Researcher: A loop lysine of mouse StAR-related lipid transfer protein 4 (Stard4) sits among our antibody's tyrosines, paired with a glutamate.

The target sequence is: ASISTKLQNTLIQYHSIKEDEWRVAKKVKDVTVWRKPSEEFNGYLYKAQGVMDDVVNNVIDHIRPGPWRLDWDRLMTSLDVLEHFEENCCVMRYTTAGQLLNIISPREFVDFSYTVGYEEGLLSCGVSVEWSETRPEFVRGYNHPCGWFCVPLKDSPSQSLLTGYIQTDLRGMIPQSAVDTAMASTLANFYSDLRKGLR

The starting Fv is: VH: QVQLQESGPGLVKPSQTLSLTCTVSGYSISSGYYWGWIRQHPGKGLEWIGSIYHSGSTYYNPSLKSLVTISADTSKNQFSLKLSSVTAADTAVYYCAREVDYYLSEGYMDVWGQGTTVTVSS VL: DIQMTQSPSSVSASVGDRVTITCKASQGINSYLAWYQQKPGKAPEPLIYAASYLQSGVPSRFSGSGSGTDFTLTISSLQPEDFATYYCQQSYSTPYTFGQGTKLEIK

In silico complex, binder last:
């Protein structure tokens, strides 16, 4: 309960950061990715934004923990719900594929996930939590407060605006330049993969 | 082995619509990637025209947006280019290409067709 | 739109020479840069993506480097089949844009 309120407030604060604090990191196919230095770790806080050709509930249902995530997200290789609290919050463990010819080896994350109303739409947010069980085939990464805001597009009720805030510490021994480049590409690909997966 | 082949008329009169088709073999266009058109002007470099995903999502060079339409026919494993109101400036070699849609290679054209020369002349 | 400027426009070199071709972006593009080789009368062929990663099947004498605005393509020991025009392309933002080309000629 306390973690969910702090998480929500942190994401709302990120959503209020002024445009001139952001630097563009990639801008392709109607998706813009920005970044700024993270206050949580030695790395970047990324922002991404693009229009989705679907309504808020369906977009967020494909992002939050649930049956659809593995159908479309080519980076995510497994997802297990470890603890249920309420319909809108859980602890989940997920894994990611290796990237860049395995320069970034497979990662696992254990995250608290919380979905809540935001204006006329939804906010689905998360943060990594401590979990003692580790598996040798994965490097345990850490997601600092992150999340997705999805609101209806004012002039087009069948569309929604999806804005994400991501700051992931991949841990391990990875050249920083590879991390920085891969993060912006991963966010742009998230949008393209999600668009391909929405039905 | 993936192969792309352009087809269409080589000569088009000014103000008419240029129409080209790319036939893909060795890979189903409904299985992924973006499918794009690039042209090469005489004595000049390459210009990206646009790309399509098989479900119909399209992305165009803003300089051509009002004049270009790209479409896909998954049943024929083809995608097409229409460029309206052509002028002599549209004379070029036209290539179709497969555009990678994943990670750092996104936007990279990893397979190209042979190209087809289109001349706009009265 | 991001303008890509290559230099030199052409270069003459002998078999066995080391050749370097540069590409400069009008703004920072991180490492979102590709290189293509085009032989006379043929379509461009992929060489390098993400500034430095060789496409499968490309000989190891080709290498790419750079980030930000300044990029290079290097051929460590020129072979007769490397006679071609080389293009860079940015994938940082749409529209994708290409350099004007560098023609590599055999002396």
């Amino acid at each position: 309960a306390s973690i969910s309120t702090k998480l929500q407030n942190t994401l709302i604060q990120y959503h209020s950061i002024k445009e001139d604090e952001w630097r563009v990191a990639k801008k392709v196919k109607d998706v813009t990715v920005w970044r700024k230095p993270s206050e949580e770790f030695n790395g970047y806080l990324y922002k991404a934004q693009g229009v989705m050709d679907d309504v808020v509930n369906n977009v967020i249902d494909h992002i939050r923990p649930g049956p659809w995530r593995l159908d479309w997200d080519r980076l995510m290789t497994s997802l297990d719900v470890l603890e249920h609290f309420e319909e809108n919050c859980c602890v989940m463990r997920y894994t990611t594929a290796g990237q860049l010819l395995n320069i970034i080896s497979p990662r696992e994350f254990v995250d608290f996930s919380y979905t809540v109303g935001y204006e006329e739409g939804l906010l689905s947010c998360g943060v990594s939590v401590e979990w003692s069980e580790t598996r040798p085939e994965f490097v345990r990464g850490y997601n600092h407060p992150c999340g997705w805001f999805c609101v209806p597009l004012k002039d087009s009720p069948s569309q929604s605006l999806l804005t994400g805030y991501i700051q992931t510490d991949l841990r391990g021994m990875i050249p920083q330049s590879a991390v920085d480049t891969a993060m912006a590409s991963t966010l742009a690909n998230f949008y393209s993969d999600l668009r391909k997966g929405l039905r | 082995q993936v192969q792309l082949q352009e087809s269409g008329p080589g000569l088009v009169k000014p103000s008419q619509t240029l129409s080209l088709t790319c036939t893909v073999s060795g890979y189903s266009i409904s299985s992924g990637y973006y499918w794009g058109w690039i042209r090469q002007h005489p004595g000049k470099g390459l210009e990206w025209i646009g790309s399509i995903y098989h479900s119909g999502s399209t992305y165009y060079n803003p300089s051509l947006k009002s004049l270009v339409t790209i479409s896909a026919d998954t049943s024929k494993n083809q995608f097409s280019l229409k460029l309206s109101s052509v002028t002599a400036a549209d004379t070029a070699v036209y290539y179709c290409a497969r555009e990678v849609d994943y990670y750092l290679s996104e936007g990279y054209m990893d397979v190209w067709g042979q190209g087809t020369t289109v001349t706009v002349s009265s | 739109d991001i303008q890509m400027t290559q230099s030199p426009s052409s270069v003459s070199a002998s078999v066995g020479d080391r050749v370097t071709i540069t590409c400069k972006a009008s703004q920072g593009i991180n490492s979102y840069l590709a290189w293509y080789q085009q032989k006379p009368g043929k379509a461009p062929e992929p060489l390098i993506y993400a500034a430095s990663y060789l496409q499968s099947g490309v000989p190891s004498r080709f290498s790419g480097s750079g980030s930000g605005t300044d990029f290079t393509l290097t051929i460590s020991s020129l072979q007769p089949e490397d006679f071609a025009t080389y293009y860079c392309q940015q994938s940082y933002s749409t529209p994708y844009t290409f350099g004007q080309g560098t023609k590599l000629e055999i002396k």

Modeller: That is K29. Target residues go unprefixed, while H: and L: mark the heavy and light chains, each numbered sequentially. Every structure and outcome here is a prediction, with no measured affinity behind it.

Researcher: What does H:S57->E/H:L104->D/L:S93->E do?

Modeller: H:L104, in CDR-H3, rests against L100 and T181, L:S93 meets K27, and H:S57 has no stable partner. The variant comes out slightly behind in the prediction. Aspartate keeps L100 but drops T181, and neither glutamate forms a salt bridge, so the added charges may earn little.

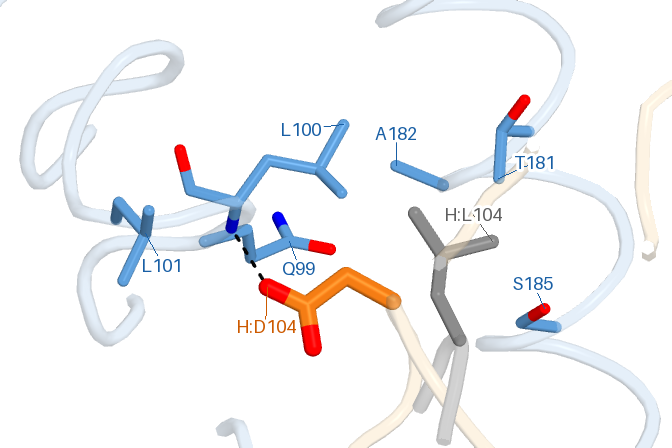
H:L104->D is shown near L100 and T181, with the old side chain gray, the new one orange and target residues blue. Throughout, dashed lines are the polar contacts of just the one model drawn; the text follows the consensus of the predictions, so the two can differ.

Researcher: And H:Y34->F/H:L104->D/L:S91->A?

Modeller: H:Y34 lies against K29 and K196, and L:S91 bonds to K26 through its backbone. The prediction is essentially unchanged. Alanine preserves that bond. K196 loses its contacts with H:34, H:Y53 and H:D101, perhaps offset by new hydrogen bonds from H:Y53 to R74 and D193.

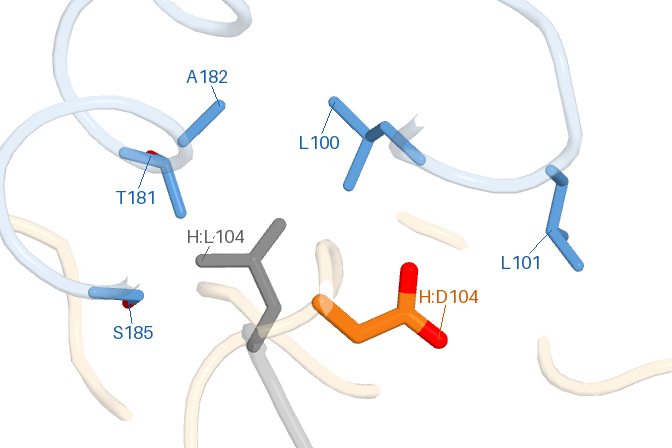
H:L104->D appears beside L100, L101 and T181.

Researcher: What about H:H54->D/H:L104->D/L:T94->F?

Modeller: H:H54 makes no lasting contact, whereas L:T94 touches V28 and bonds to the backbones of K27 and K29. The calculation strongly disfavors this variant and yields no reliable pose. Phenylalanine may disrupt the pairing along that strand, but its effect is not isolated.

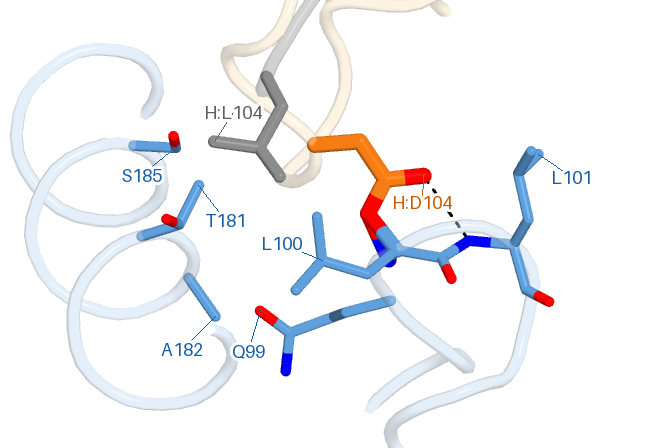
H:L104->D is drawn with Q99, L100 and T181.

Researcher: Still from the starting design, H:Y103->L/H:L104->W?

Modeller: The tyrosine contacts L75 and Q99, the leucine L100 and T181. This pair is predicted to stabilize the complex and becomes the current lead. H:L103 meets Q99 and N189, H:W104 covers Q99 and L100, and the H:D101 backbone bonds to N189. The loop may simply fit more closely.

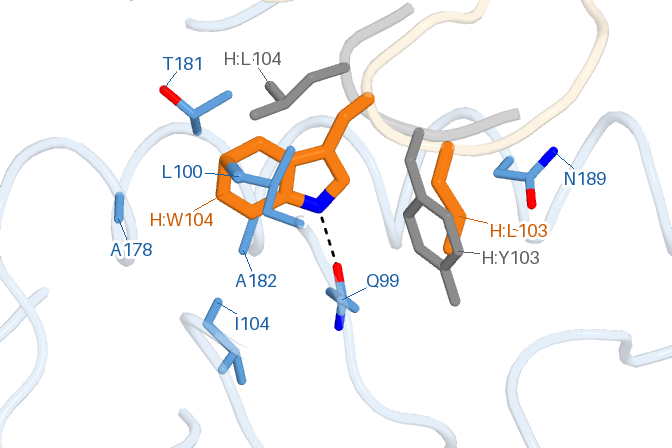
H:Y103->L/H:L104->W is shown among Q99, L100 and N189.

Researcher: How does H:L103->Y/H:W104->D/H:E106->F fare?

Modeller: It replaces both new residues beside Q99, plus a glutamate salt-bridged to K29. The result is a predicted loss. Phenylalanine spreads across K26, V28, K29, A188 and N189, but cannot pair charges. L:Y32 also loses hydrogen bonding to S185, and H:D101 approaches the like-charged D193. Any of these could contribute.

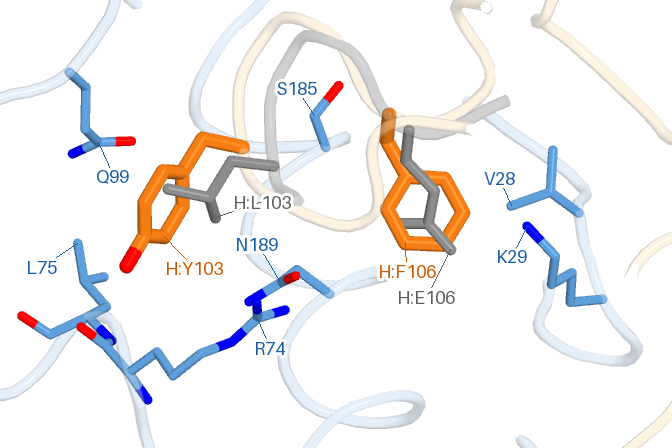
H:L103->Y/H:E106->F appears with K29, R74, L75 and N189.

Researcher: What happens with H:Y53->W/H:W104->T/L:Y92->W?

Modeller: H:Y53 touches K196, H:W104 touches Q99 and L100, and L:Y92 runs along V24 to K27. The calculation finds little difference, so the current lead stays. In a shifted pose, H:W53 keeps K196, L:W92 reaches A184, and threonine only grazes L100. New bonds to R195 and R199 may balance the lost packing.

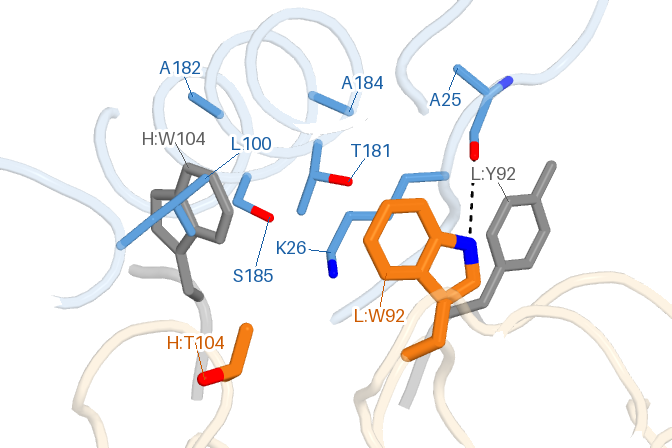
L:Y92->W/H:W104->T is drawn near K26, L100 and A184.

Researcher: And H:L103->Y alone?

Modeller: The leucine sits against Q99 and N189. Replacing it is predicted to destabilize the complex. Tyrosine contacts L75 and bonds to N189 through its backbone, while H:D101 loses its own N189 bond. Leucine apparently fits better when tryptophan is next door.

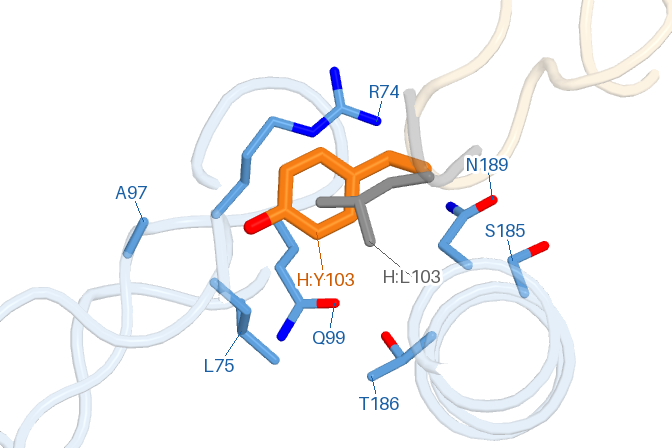
H:L103->Y is shown beside L75, Q99 and N189.

Researcher: What of H:L103->Y/H:W104->D/H:M109->F/H:V111->Y?

Modeller: H:L103 and H:W104 cover Q99, L100 and N189, while H:M109 and H:V111 have no regular target contact. This variant comes out ahead in the prediction and becomes the current lead. H:Y103 nestles among R74, L75, Q99 and N189, bonding to the G98 and T186 backbones. H:D104 bonds to the L100 backbone, and H:E106 pairs with K26. The aromatics at H:109 and H:111 stay off the target. Since the same H:103 and H:104 substitutions fell behind alongside H:E106->F, these rings may help indirectly by shaping the loop.

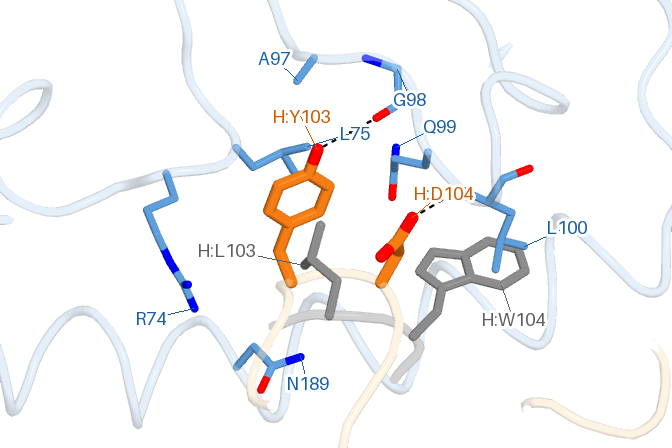
H:L103->Y/H:W104->D appears among R74, L75, Q99 and L100.

Researcher: Then H:D101->E/H:F109->M/H:Y111->V?

Modeller: H:D101 forms salt bridges with R74 and K196, and the other two lack target partners. The predicted loss is large. Glutamate retains the bridges but lies near D193, and H:Y103 loses R74 and T186. Charge repulsion and an altered loop base are both plausible causes.

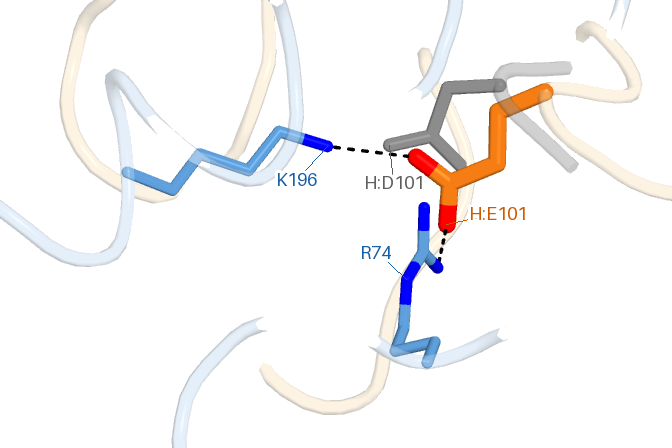
H:D101->E is drawn with R74 and K196.

Researcher: How about H:S105->A/H:F109->M/H:Y111->V?

Modeller: Of these, only H:S105 even brushes the target, at S185. The variant is disfavored by the calculation. Alanine finds no partner, and H:Y103 loses R74, G98 and T186. Both variants that revert H:109 and H:111 disturb H:Y103, which supports an indirect role for those aromatics without proving it.

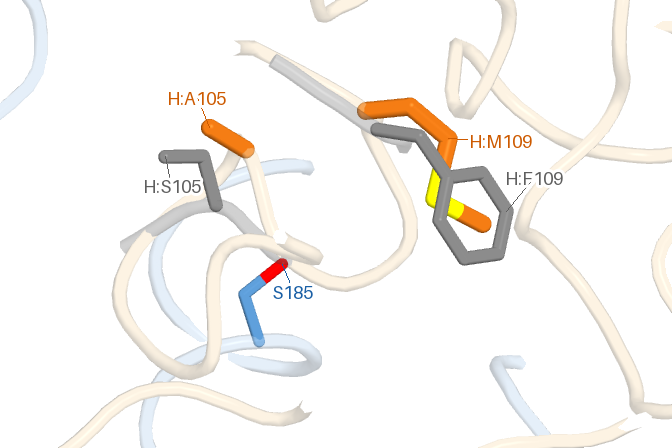
H:S105->A/H:F109->M is shown with S185.

Researcher: What does H:Y102->E/L:Y92->W give?

Modeller: H:Y102 bonds to N189 through its backbone, and L:Y92 lines V24 to K27. The pair brings a predicted gain and becomes the current lead. Tryptophan bonds to the A25 backbone and spans from K26 to T181 and A184, while L:N30 gains a bond to T181. Glutamate hardly reaches R74, and H:Y103 gives up G98, Q99 and T186. Linking strand and helix may outweigh those losses, though neither substitution can take sole credit.

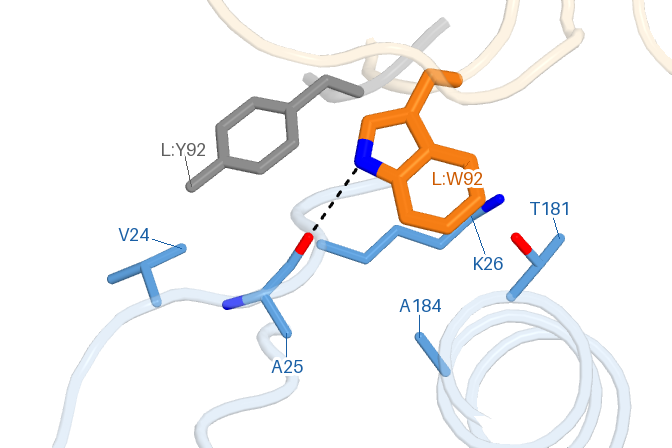
L:Y92->W appears beside A25, K26, T181 and A184.

Researcher: And H:S57->N/H:S105->I/L:N30->W?

Modeller: H:S57 skims R195, H:S105 is now unengaged, and L:N30 bonds to T181. The prediction stays about level, so nothing carries forward. Asparagine settles against R195 and tryptophan against L100, S177, A178 and T181, while isoleucine adds no contact. Lost hydrogen bonds to T181, N189 and A25 may cancel the extra packing.

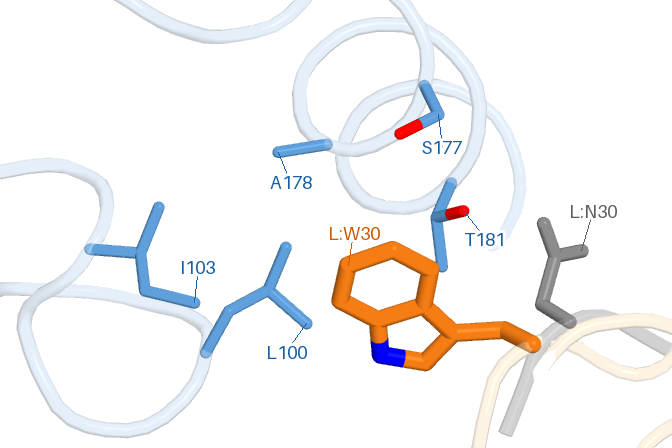
L:N30->W is drawn near L100, S177, A178 and T181.

Researcher: What about H:G32->D/L:S93->T?

Modeller: The glycine has no persistent contact, and the serine bonds to the K27 backbone. The calculation favors neither design, and the current lead stays. Aspartate gains a salt bridge to K196, but threonine merely rests on K27 and L:Y96 loses its K29 bond, which suggests an even trade.

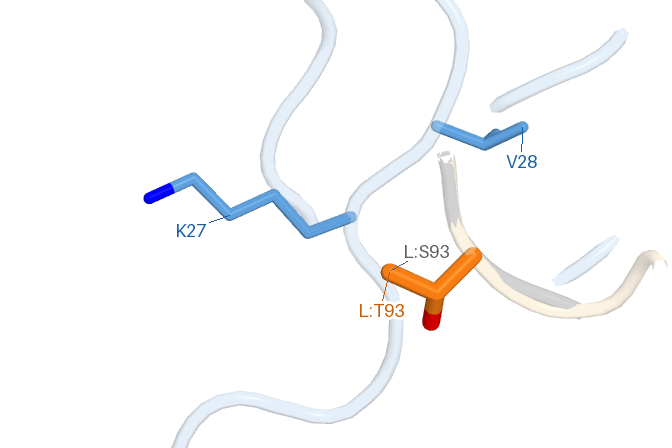
L:S93->T is shown beside K27 and V28.

Researcher: And L:N30->W by itself?

Modeller: It removes the asparagine bonded to T181. The predicted effect is negligible, and it is not kept. Tryptophan lies against S177, D180 and T181, while H:E106 loses its N189 bond. Broader packing seems only to replace the polar contacts.

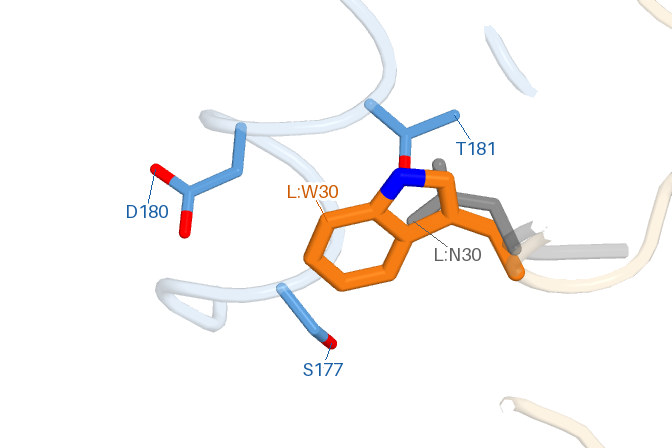
L:N30->W appears with S177, D180 and T181.

Researcher: How does H:D101->Y/H:E102->Q fare?

Modeller: H:D101 bridges R74 and K196, and H:E102 only grazes R74. The variant is predicted to destabilize the complex severely, leaving no trustworthy pose. Removing acidic groups beside these basic residues is a likely cause, although tyrosine's bulk could also matter.

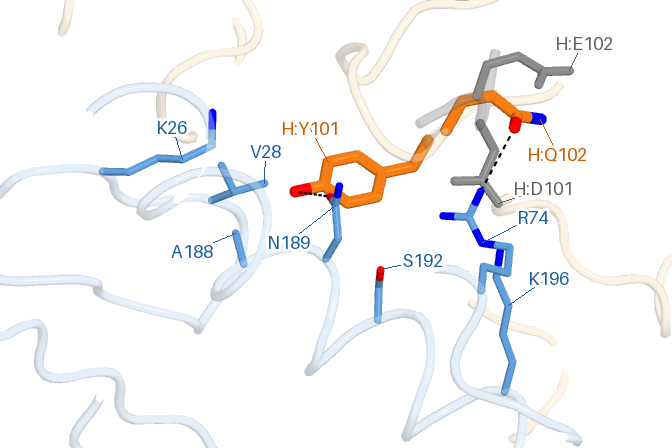
H:D101->Y/H:E102->Q is drawn among R74, N189 and K196.

Researcher: Which design is best overall?

Modeller: The one carrying H:Y102->E/H:L104->D/H:M109->F/H:V111->Y/L:Y92->W. It comes out far ahead of the start in the prediction, with a confidently modelled interface.

Its sequence is: VH: QVQLQESGPGLVKPSQTLSLTCTVSGYSISSGYYWGWIRQHPGKGLEWIGSIYHSGSTYYNPSLKSLVTISADTSKNQFSLKLSSVTAADTAVYYCAREVDEYDSEGYFDYWGQGTTVTVSS VL: DIQMTQSPSSVSASVGDRVTITCKASQGINSYLAWYQQKPGKAPEPLIYAASYLQSGVPSRFSGSGSGTDFTLTISSLQPEDFATYYCQQSWSTPYTFGQGTKLEIK

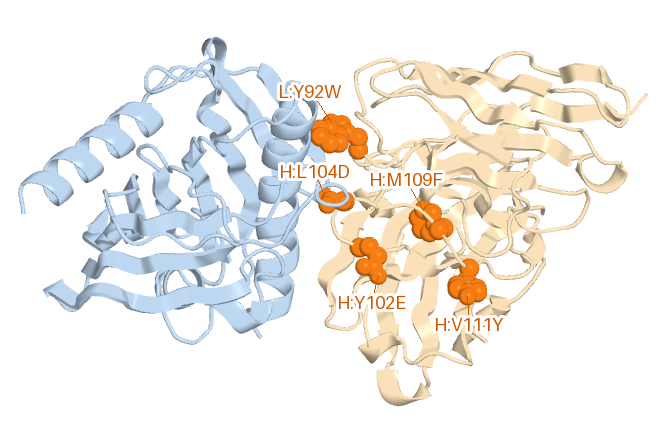
The final complex shows the target in pale blue, the binder in pale orange, and side chains changed from the start as orange spheres.

Researcher: So what does this target want from a binder?

Modeller: The predictions favor well-placed acids facing its basic residues: a short aspartate at H:101 between R74 and K196, and H:E99 at K29, surrounded by H:Y34, H:Y59 and L:Y96. Extra acids elsewhere bring no automatic gain. The favored light chain keeps a small threonine at L:94 along K27 to K29, and places tryptophan at L:92 between strand and helix, a gain seen together with H:E102.

CDR-H3 is best treated as a unit. Leucine at H:103 is favored beside tryptophan at H:104, whereas tyrosine against L75 and aspartate at the L100 backbone are favored with aromatics at H:109 and H:111. The calculation disfavors variants that replace H:D101, put phenylalanine at L:94 or H:106, or remove those supporting aromatics, though each change comes with others. A larger contact surface alone, as with tryptophan at L:30, brings no predicted gain.